The target was a DUF4258 domain-containing protein from Corynebacterium, or possibly one domain of it, and the starting design was a 74-residue minibinder. All structures here were modelled, and the binding outcomes were predicted from those models rather than measured.

Target sequence: MAEQGIGPDNSVNYIAKGNPSRPPNYVAGITPHAQKRMAERGVSREQVIDAVAAPDRYLWSSENNTWNVARGNLRIAINNNAWVVTVIKLR

Starting design: MSLEELREAVKRIAKKQEEIAVDLLEAAEAEARANGDAKLESAVWSWYMRIDRRLDRMEDRIERLIRRLRRREQ

Predicted structure:
Amino acid sequence: MAEQGIGPDNSVNYIAKGNPSRPPNYVAGITPHAQKRMAERGVSREQVIDAVAAPDRYLWSSENNTWNVARGNLRIAINNNAWVVTVIKLR
Amino acid sequence: MSLEELREAVKRIAKKQEEIAVDLLEAAEAEARANGDAKLESAVWSWYMRIDRRLDRMEDRIERLIRRLRRREQ
């Protein structure tokens, strides 16, 4: 990829200067905000850990400096320090 | 309205706004994926994150206001 940004391809990978090509596959921490959203949405720590370890899909967001990690109906925002900053449960 | 009622009203409104945002995220993400449009998919995600942060800030601001008002009552 010749430019910095989100690049579409079959693996939906993004390479920026100093940015890894994929999200962490482990969870180092969960922010208070993410914990609040998990409680509100009935999402367990185990579900988050499993989704981060084995995502269906992921995309980098340069605006937020987070990865959008998807597995099933879960969407997890995780940064490059392996901290989960929010959790969404789709219908 | 009491301070606790105000807190609960803000939470209720924020929850409704979040529910709408999640429905839009689901629909827009599905469309972006169906079209193979990773840029749109990422943009929709970024939009949702802005909403999520705004709702969190709203709740934080009301907590600060409640603390300030409690000090004045003491």
């Amino acid at each position: 990829m010749a430019e910095q940004g989100i690049g579409p391809d079959n693996s939906v990978n993004y390479i920026a200067k100093g940015n890894p090509s994929r999200p962490p596959n482990y969870v180092a921490g969960i922010t208070p905000h993410a914990q609040k959203r998990m409680a509100e949405r009935g999402v367990s720590r185990e579900q988050v850990i499993d989704a981060v370890a084995a995502p269906d899909r992921y995309l980098w967001s340069s605006e937020n400096n987070t990865w959008n990690v998807a597995r099933g109906n879960l969407r997890i925002a995780i940064n490059n320090n392996a901290w989960v900053v929010t959790v969404i449960k789709l219908r | 309205m009491s301070l606790e009622e105000l807190r609960e009203a803000v939470k209720r409104i924020a929850k409704k706004q979040e529910e709408i945002a999640v429905d839009l995220l689901e629909a827009a993400e599905a469309e972006a994926r169906a079209n193979g449009d990773a840029k749109l998919e990422s943009a929709v995600w970024s939009w949702y994150m802005r909403i999520d942060r705004r709702l969190d800030r709203m709740e934080d601001r009301i907590e600060r206001l409640i603390r300030r008002l409690r000090r004045r009552e003491q």

The binder laid two helices against the target. Helix 1 rested V22 on target I88 and L90, while E18, D23, E26 and E29 paired with target arginines. Helix 2 placed W45, Y48 and M49 over the target's strands, around A77, T86 and I88. Further along, binder D52, D56 and E59 faced a target helix carrying H33, K36 and R37.

## Candidate 1: E26P

Computed binding went down with E26P. The glutamate, in helix 1, had lain against target L90 and formed a salt bridge with target R91, and proline kept only the L90 contact. Proline also lacks the backbone NH that a helix needs, so both lost charge and helix strain may have contributed. The starting design remained the incumbent.

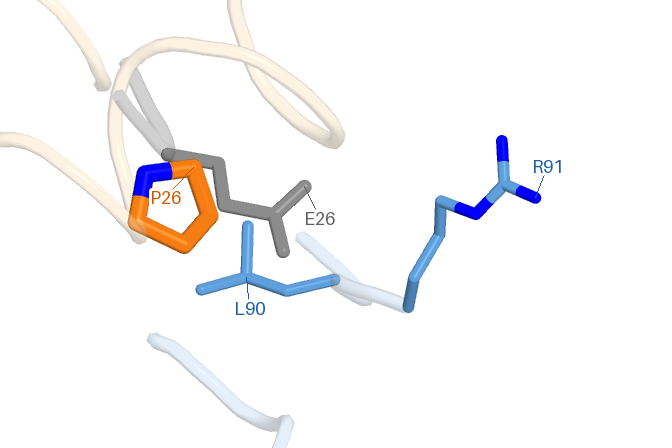
E26P beside target L90 and R91, with the old side chain in gray, the new one in orange and target residues in blue. Only one of the repeated predictions is pictured each time, with dashes for its possible hydrogen bonds; the description keeps to bonds found in a majority of the models.

## Candidate 2: Y48F

Y48F brought a predicted gain and was carried forward. Removing the hydroxyl from this helix 2 residue cost a hydrogen bond to target R41, but the ring stayed against target I88. The ring therefore seemed to be the useful part, and the hydroxyl may not have repaid the cost of leaving water.

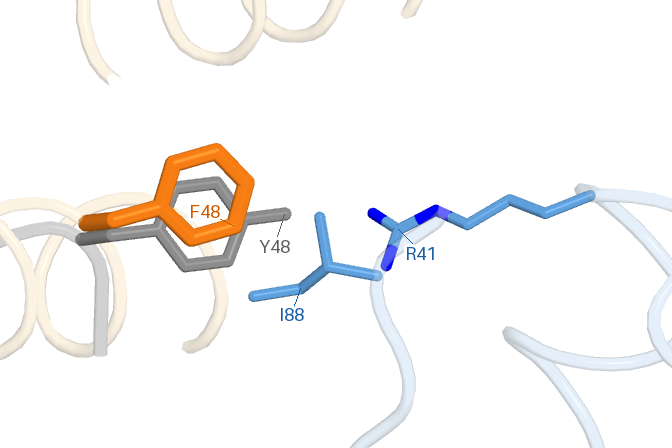
Y48F with target R41 and I88.

## Candidate 3: A14R

With A14R, computed binding rose, and the candidate became the incumbent. Alanine had made no lasting contact from helix 1, whereas arginine reached target R37 and lay against it despite their shared positive charge. Elsewhere, binder D56 gained a salt bridge to target R37, and binder E26 a hydrogen bond to the backbone of target R91. Arginines can stack on one another, which, with these shifts, may have outweighed the repulsion.

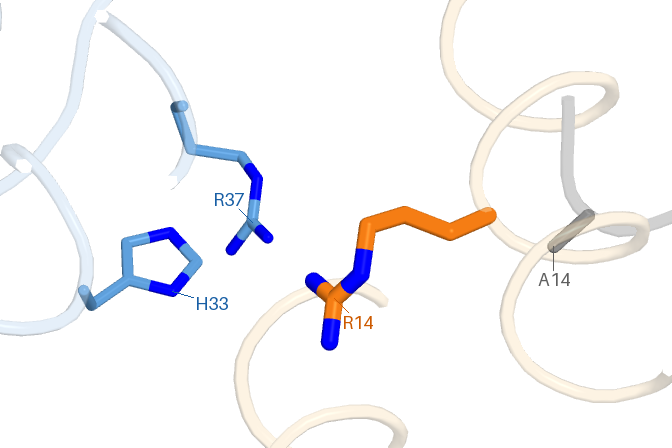
A14R with target H33 and R37.

## Candidate 4: E29R

E29R gave a predicted loss and was dropped. The helix 1 glutamate had formed a salt bridge with target R75. Arginine found a hydrogen bond to target N73 but put a positive charge next to R75, and trading attraction for repulsion probably cost more than the new bond returned.

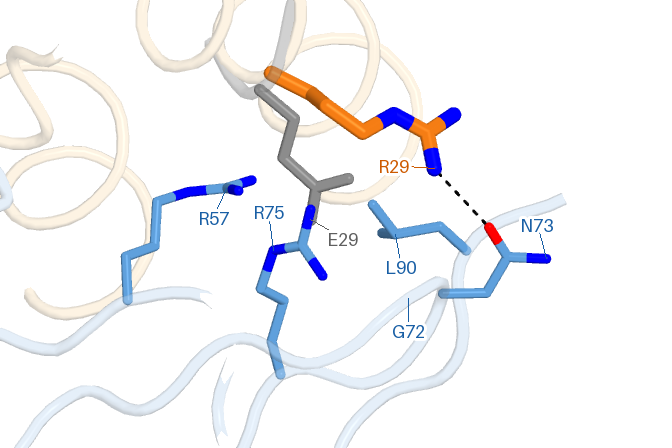
E29R, with the old binder laid onto the new pose, near target R57, G72, N73, R75 and L90.

## Candidate 5: S46N+D52E

Computed binding went up with S46N+D52E, and both helix 2 mutations were kept. Serine 46 had hydrogen-bonded to target E63, and the asparagine extended this to target S61 and N64. At position 52, the longer glutamate exchanged a hydrogen bond to target H33 for a salt bridge to target R41. Either change could have helped, but neither was tested alone.

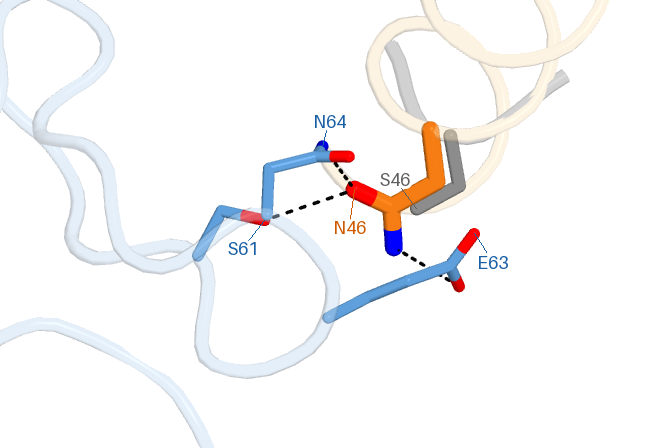
S46N, with the old binder laid onto the new pose, near target S61, E63 and N64.

## Candidate 6: E26F

Predicted binding fell with E26F, leaving the incumbent in place. Phenylalanine still touched target L90, but it gave up the glutamate's hold on target R91, including the salt bridge and the backbone hydrogen bond. Since phenylalanine suits a helix far better than proline does, this second loss pointed to the R91 interaction itself.

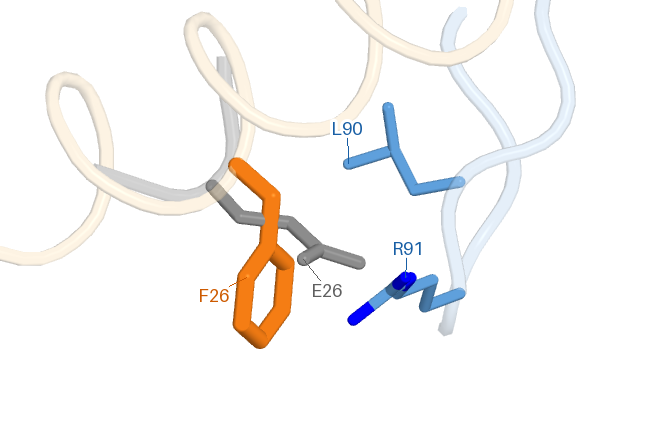
E26F with target L90 and R91.

## Candidate 7: D23N

D23N left computed binding about the same and was not adopted. The helix 1 aspartate's salt bridge to target R91 became a hydrogen bond from the neutral amide. A polar contact appeared to be enough here, perhaps because binder E26 still supplied a counter-charge.

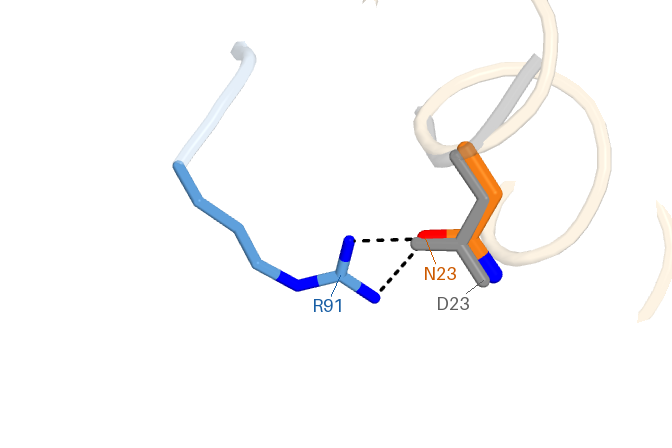
D23N with target R91.

## Candidate 8: R14W

R14W produced a large predicted loss and was discarded. Tryptophan did not keep the arginine's contact with target R37 or settle on any other target residue. Binder E18 and V22 also came away from target I88, suggesting that helix 1 had loosened more widely. Bulk alone evidently could not reproduce what arginine offered over alanine.

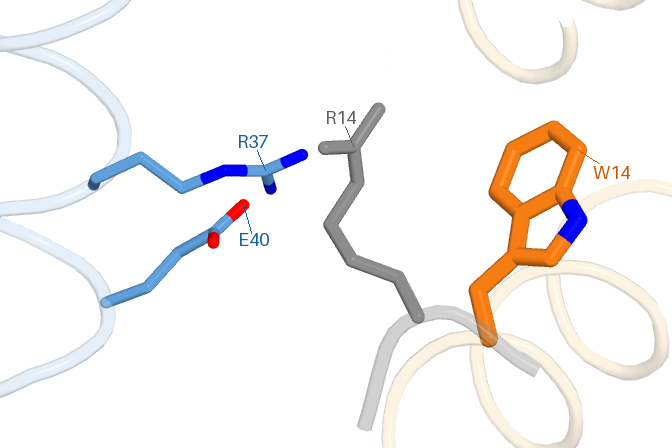
R14W with target R37 and E40.

## Candidate 9: A38N

A predicted gain followed A38N, making this the new incumbent. Both alanine and asparagine touched target L59 from helix 2, so the local contacts did not explain the result. Binder F48 newly met target T86 and binder R50 settled against target E63, which may reflect a small reseating of the helix.

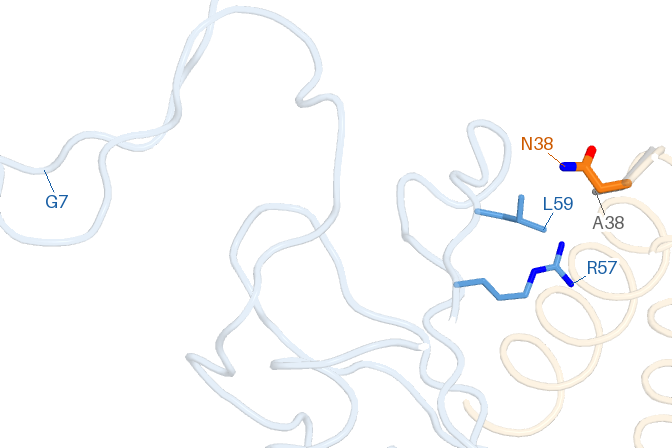
A38N with target G7, R57 and L59.

## Candidate 10: E18Y+R53N

E18Y+R53N lowered computed binding, and neither mutation was kept. In helix 1, tyrosine preserved the contacts with target R41 and I88 and added a hydrogen bond to the backbone of target K89, but lost the R41 salt bridge. In helix 2, the shorter asparagine lost the arginine's hydrogen bond to target N64. The decline could have come from either.

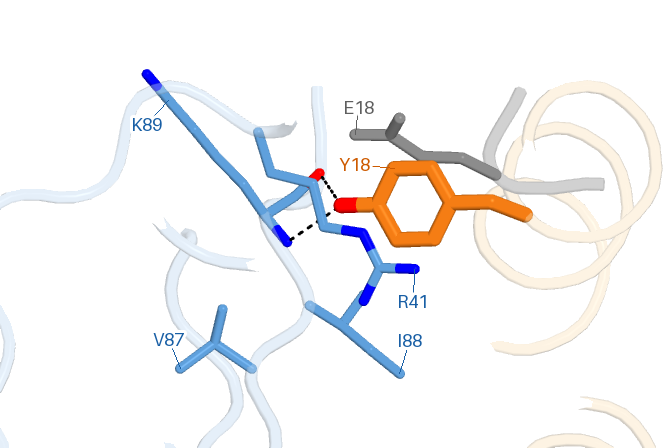
E18Y with target R41, V87, I88 and K89.

## Candidate 11: F48L+E59Q

Computed binding dropped sharply with F48L+E59Q, so the incumbent stood. Leucine lost the ring's contacts with target T86 and I88. Further along helix 2, E59 had hydrogen-bonded to target H33 and formed salt bridges with target K36 and R37, whereas glutamine only grazed R37. Nonpolar contact and charge pairing went together, and their shares could not be separated.

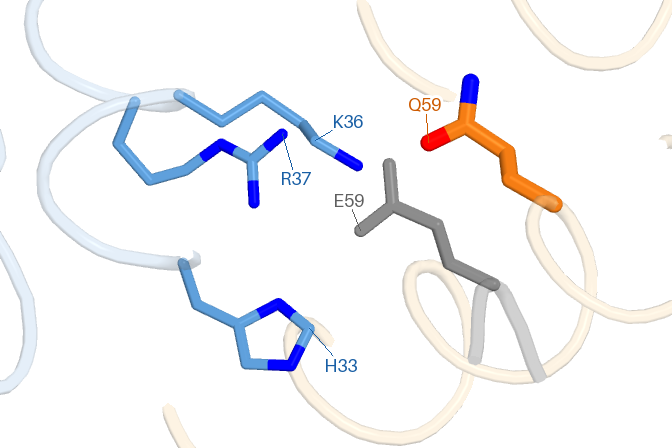
E59Q with target H33, K36 and R37.

## Candidate 12: E26D+E52Q

The pair E26D+E52Q gave a large predicted loss and was set aside. Aspartate kept the charge at position 26 but no longer engaged target L90 or R91, probably because it was too short. Glutamine kept the length at position 52 but lost the salt bridge to target R41 and the hydrogen bond to target T86, only brushing target R37. Reach and charge may both have mattered, though neither mutation was isolated.

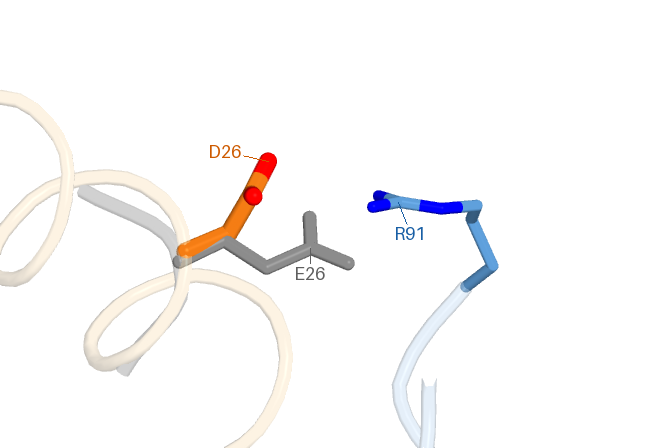
E26D, with the old binder laid onto the new pose, near target R91.

## Candidate 13: E41D

Computed binding was essentially unchanged by E41D, and the incumbent was retained. The shorter acid in helix 2 lost the salt bridge to target R57 and the contact with target L59. Binder E29, N38 and L40 picked up contacts with R57, which may have compensated.

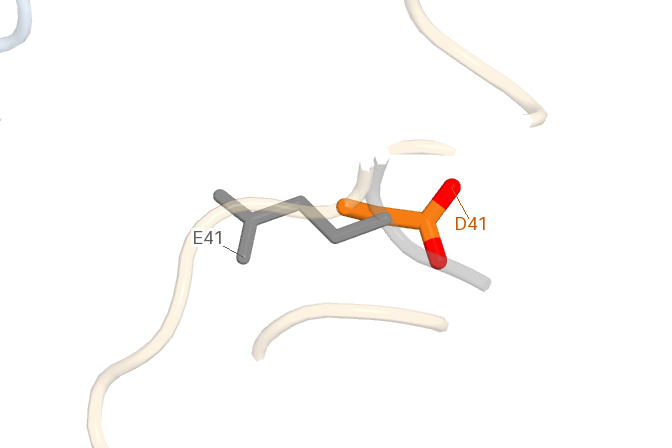
E41D, with the old binder laid onto the new pose and no target residue close enough to be drawn.

## Candidate 14: A21M

A21M came out as a predicted loss and went no further. The helix 1 alanine had only skimmed target I88, and methionine found no stable partner. Binder E52 and D56 lost their hydrogen bonds to target T86 and H33, respectively. The larger side chain may have disturbed how the helices sat, but the local contacts gave no clear reason.

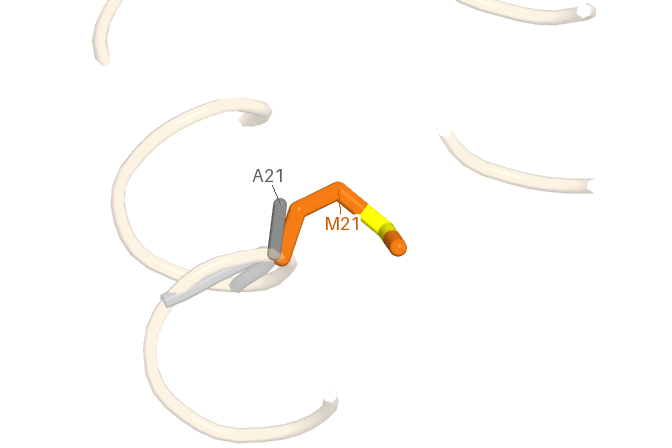
A21M, with the old binder laid onto the new pose and no target residue near enough to be drawn.

## Candidate 15: R50E

Computed binding declined with R50E, which was not carried forward. The helix 2 arginine had lain against target E63 in a salt bridge, and glutamate made no lasting contact. An acidic side chain was probably a poor match for this acidic loop residue.

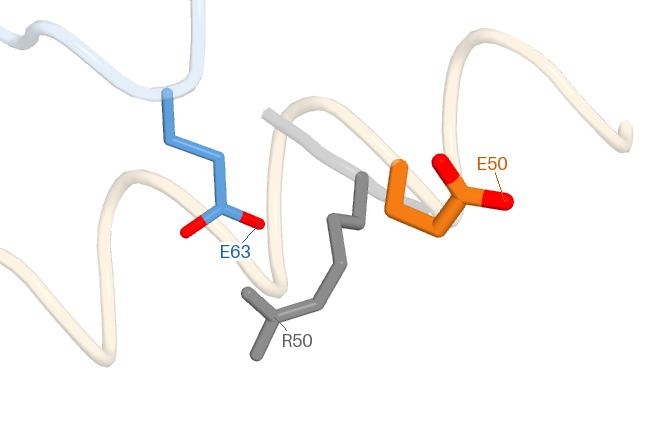
R50E with target E63.

## Candidate 16: L25A

L25A made little difference to predicted binding, and the incumbent stayed. Alanine still touched target L90 from helix 1, as leucine had, so the rest of the leucine side chain seemed to add little.

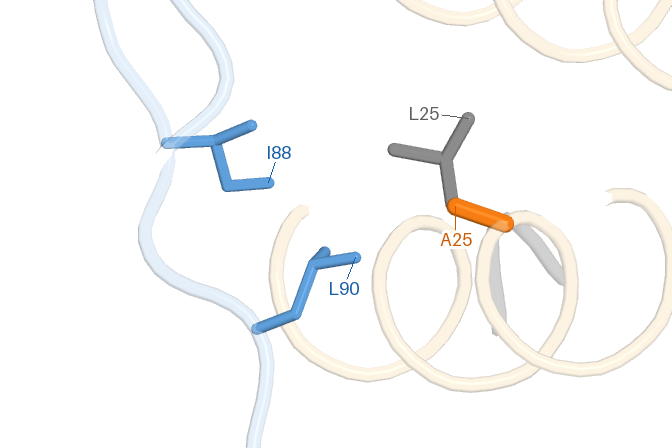
L25A with target I88 and L90.

## The final design

The best design was candidate 9, carrying A14R+A38N+S46N+Y48F+D52E. Its computed binding was far above that of the starting design, and its interface was predicted with confidence.

Final sequence: MSLEELREAVKRIRKKQEEIAVDLLEAAEAEARANGDNKLESAVWNWFMRIERRLDRMEDRIERLIRRLRRREQ

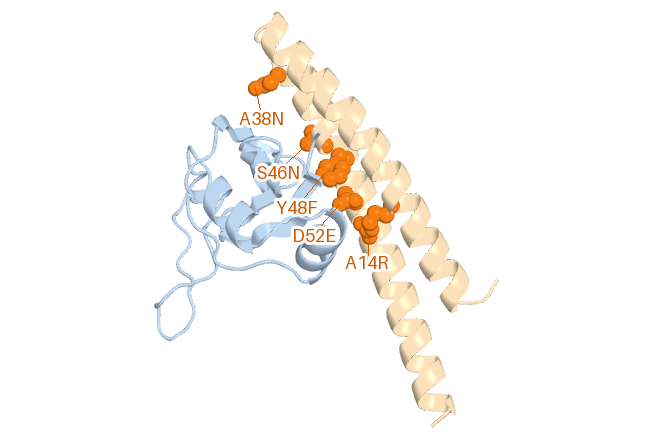
The whole final complex, with the target in pale blue, the binder in pale orange and side chains that differ from the start as orange spheres.

## What the target wanted

The predictions favored a nonpolar center surrounded by matched charges. Binder V22, W45, F48 and M49 covered the patch around target A77, T86, I88 and L90, with phenylalanine preferred to tyrosine at 48. The other three were never mutated, so their importance rested on contacts alone.

Around that center, the models favored glutamate at binder position 26 for target R91 and at 29 for target R75. Binder E18 and E52 paired with target R41, and E59 with target K36 and R37, although these were tested only in double mutations. The target loop holding E63 and N64 suited positive or polar partners: R50 and, less certainly, N46 and R53 on the binder. Arginine at 14 and asparagine at 38 were also favored, for less obvious reasons, while positions 23, 25 and 41 tolerated the smaller or neutral replacements tried.

The predictions argued against reversing the charge at 29 or 50, putting proline or phenylalanine at 26, and introducing tryptophan at 14 or methionine at 21. They also disfavored the combinations that shortened or neutralized the acids at 26, 52 and 59, or removed the ring at 48.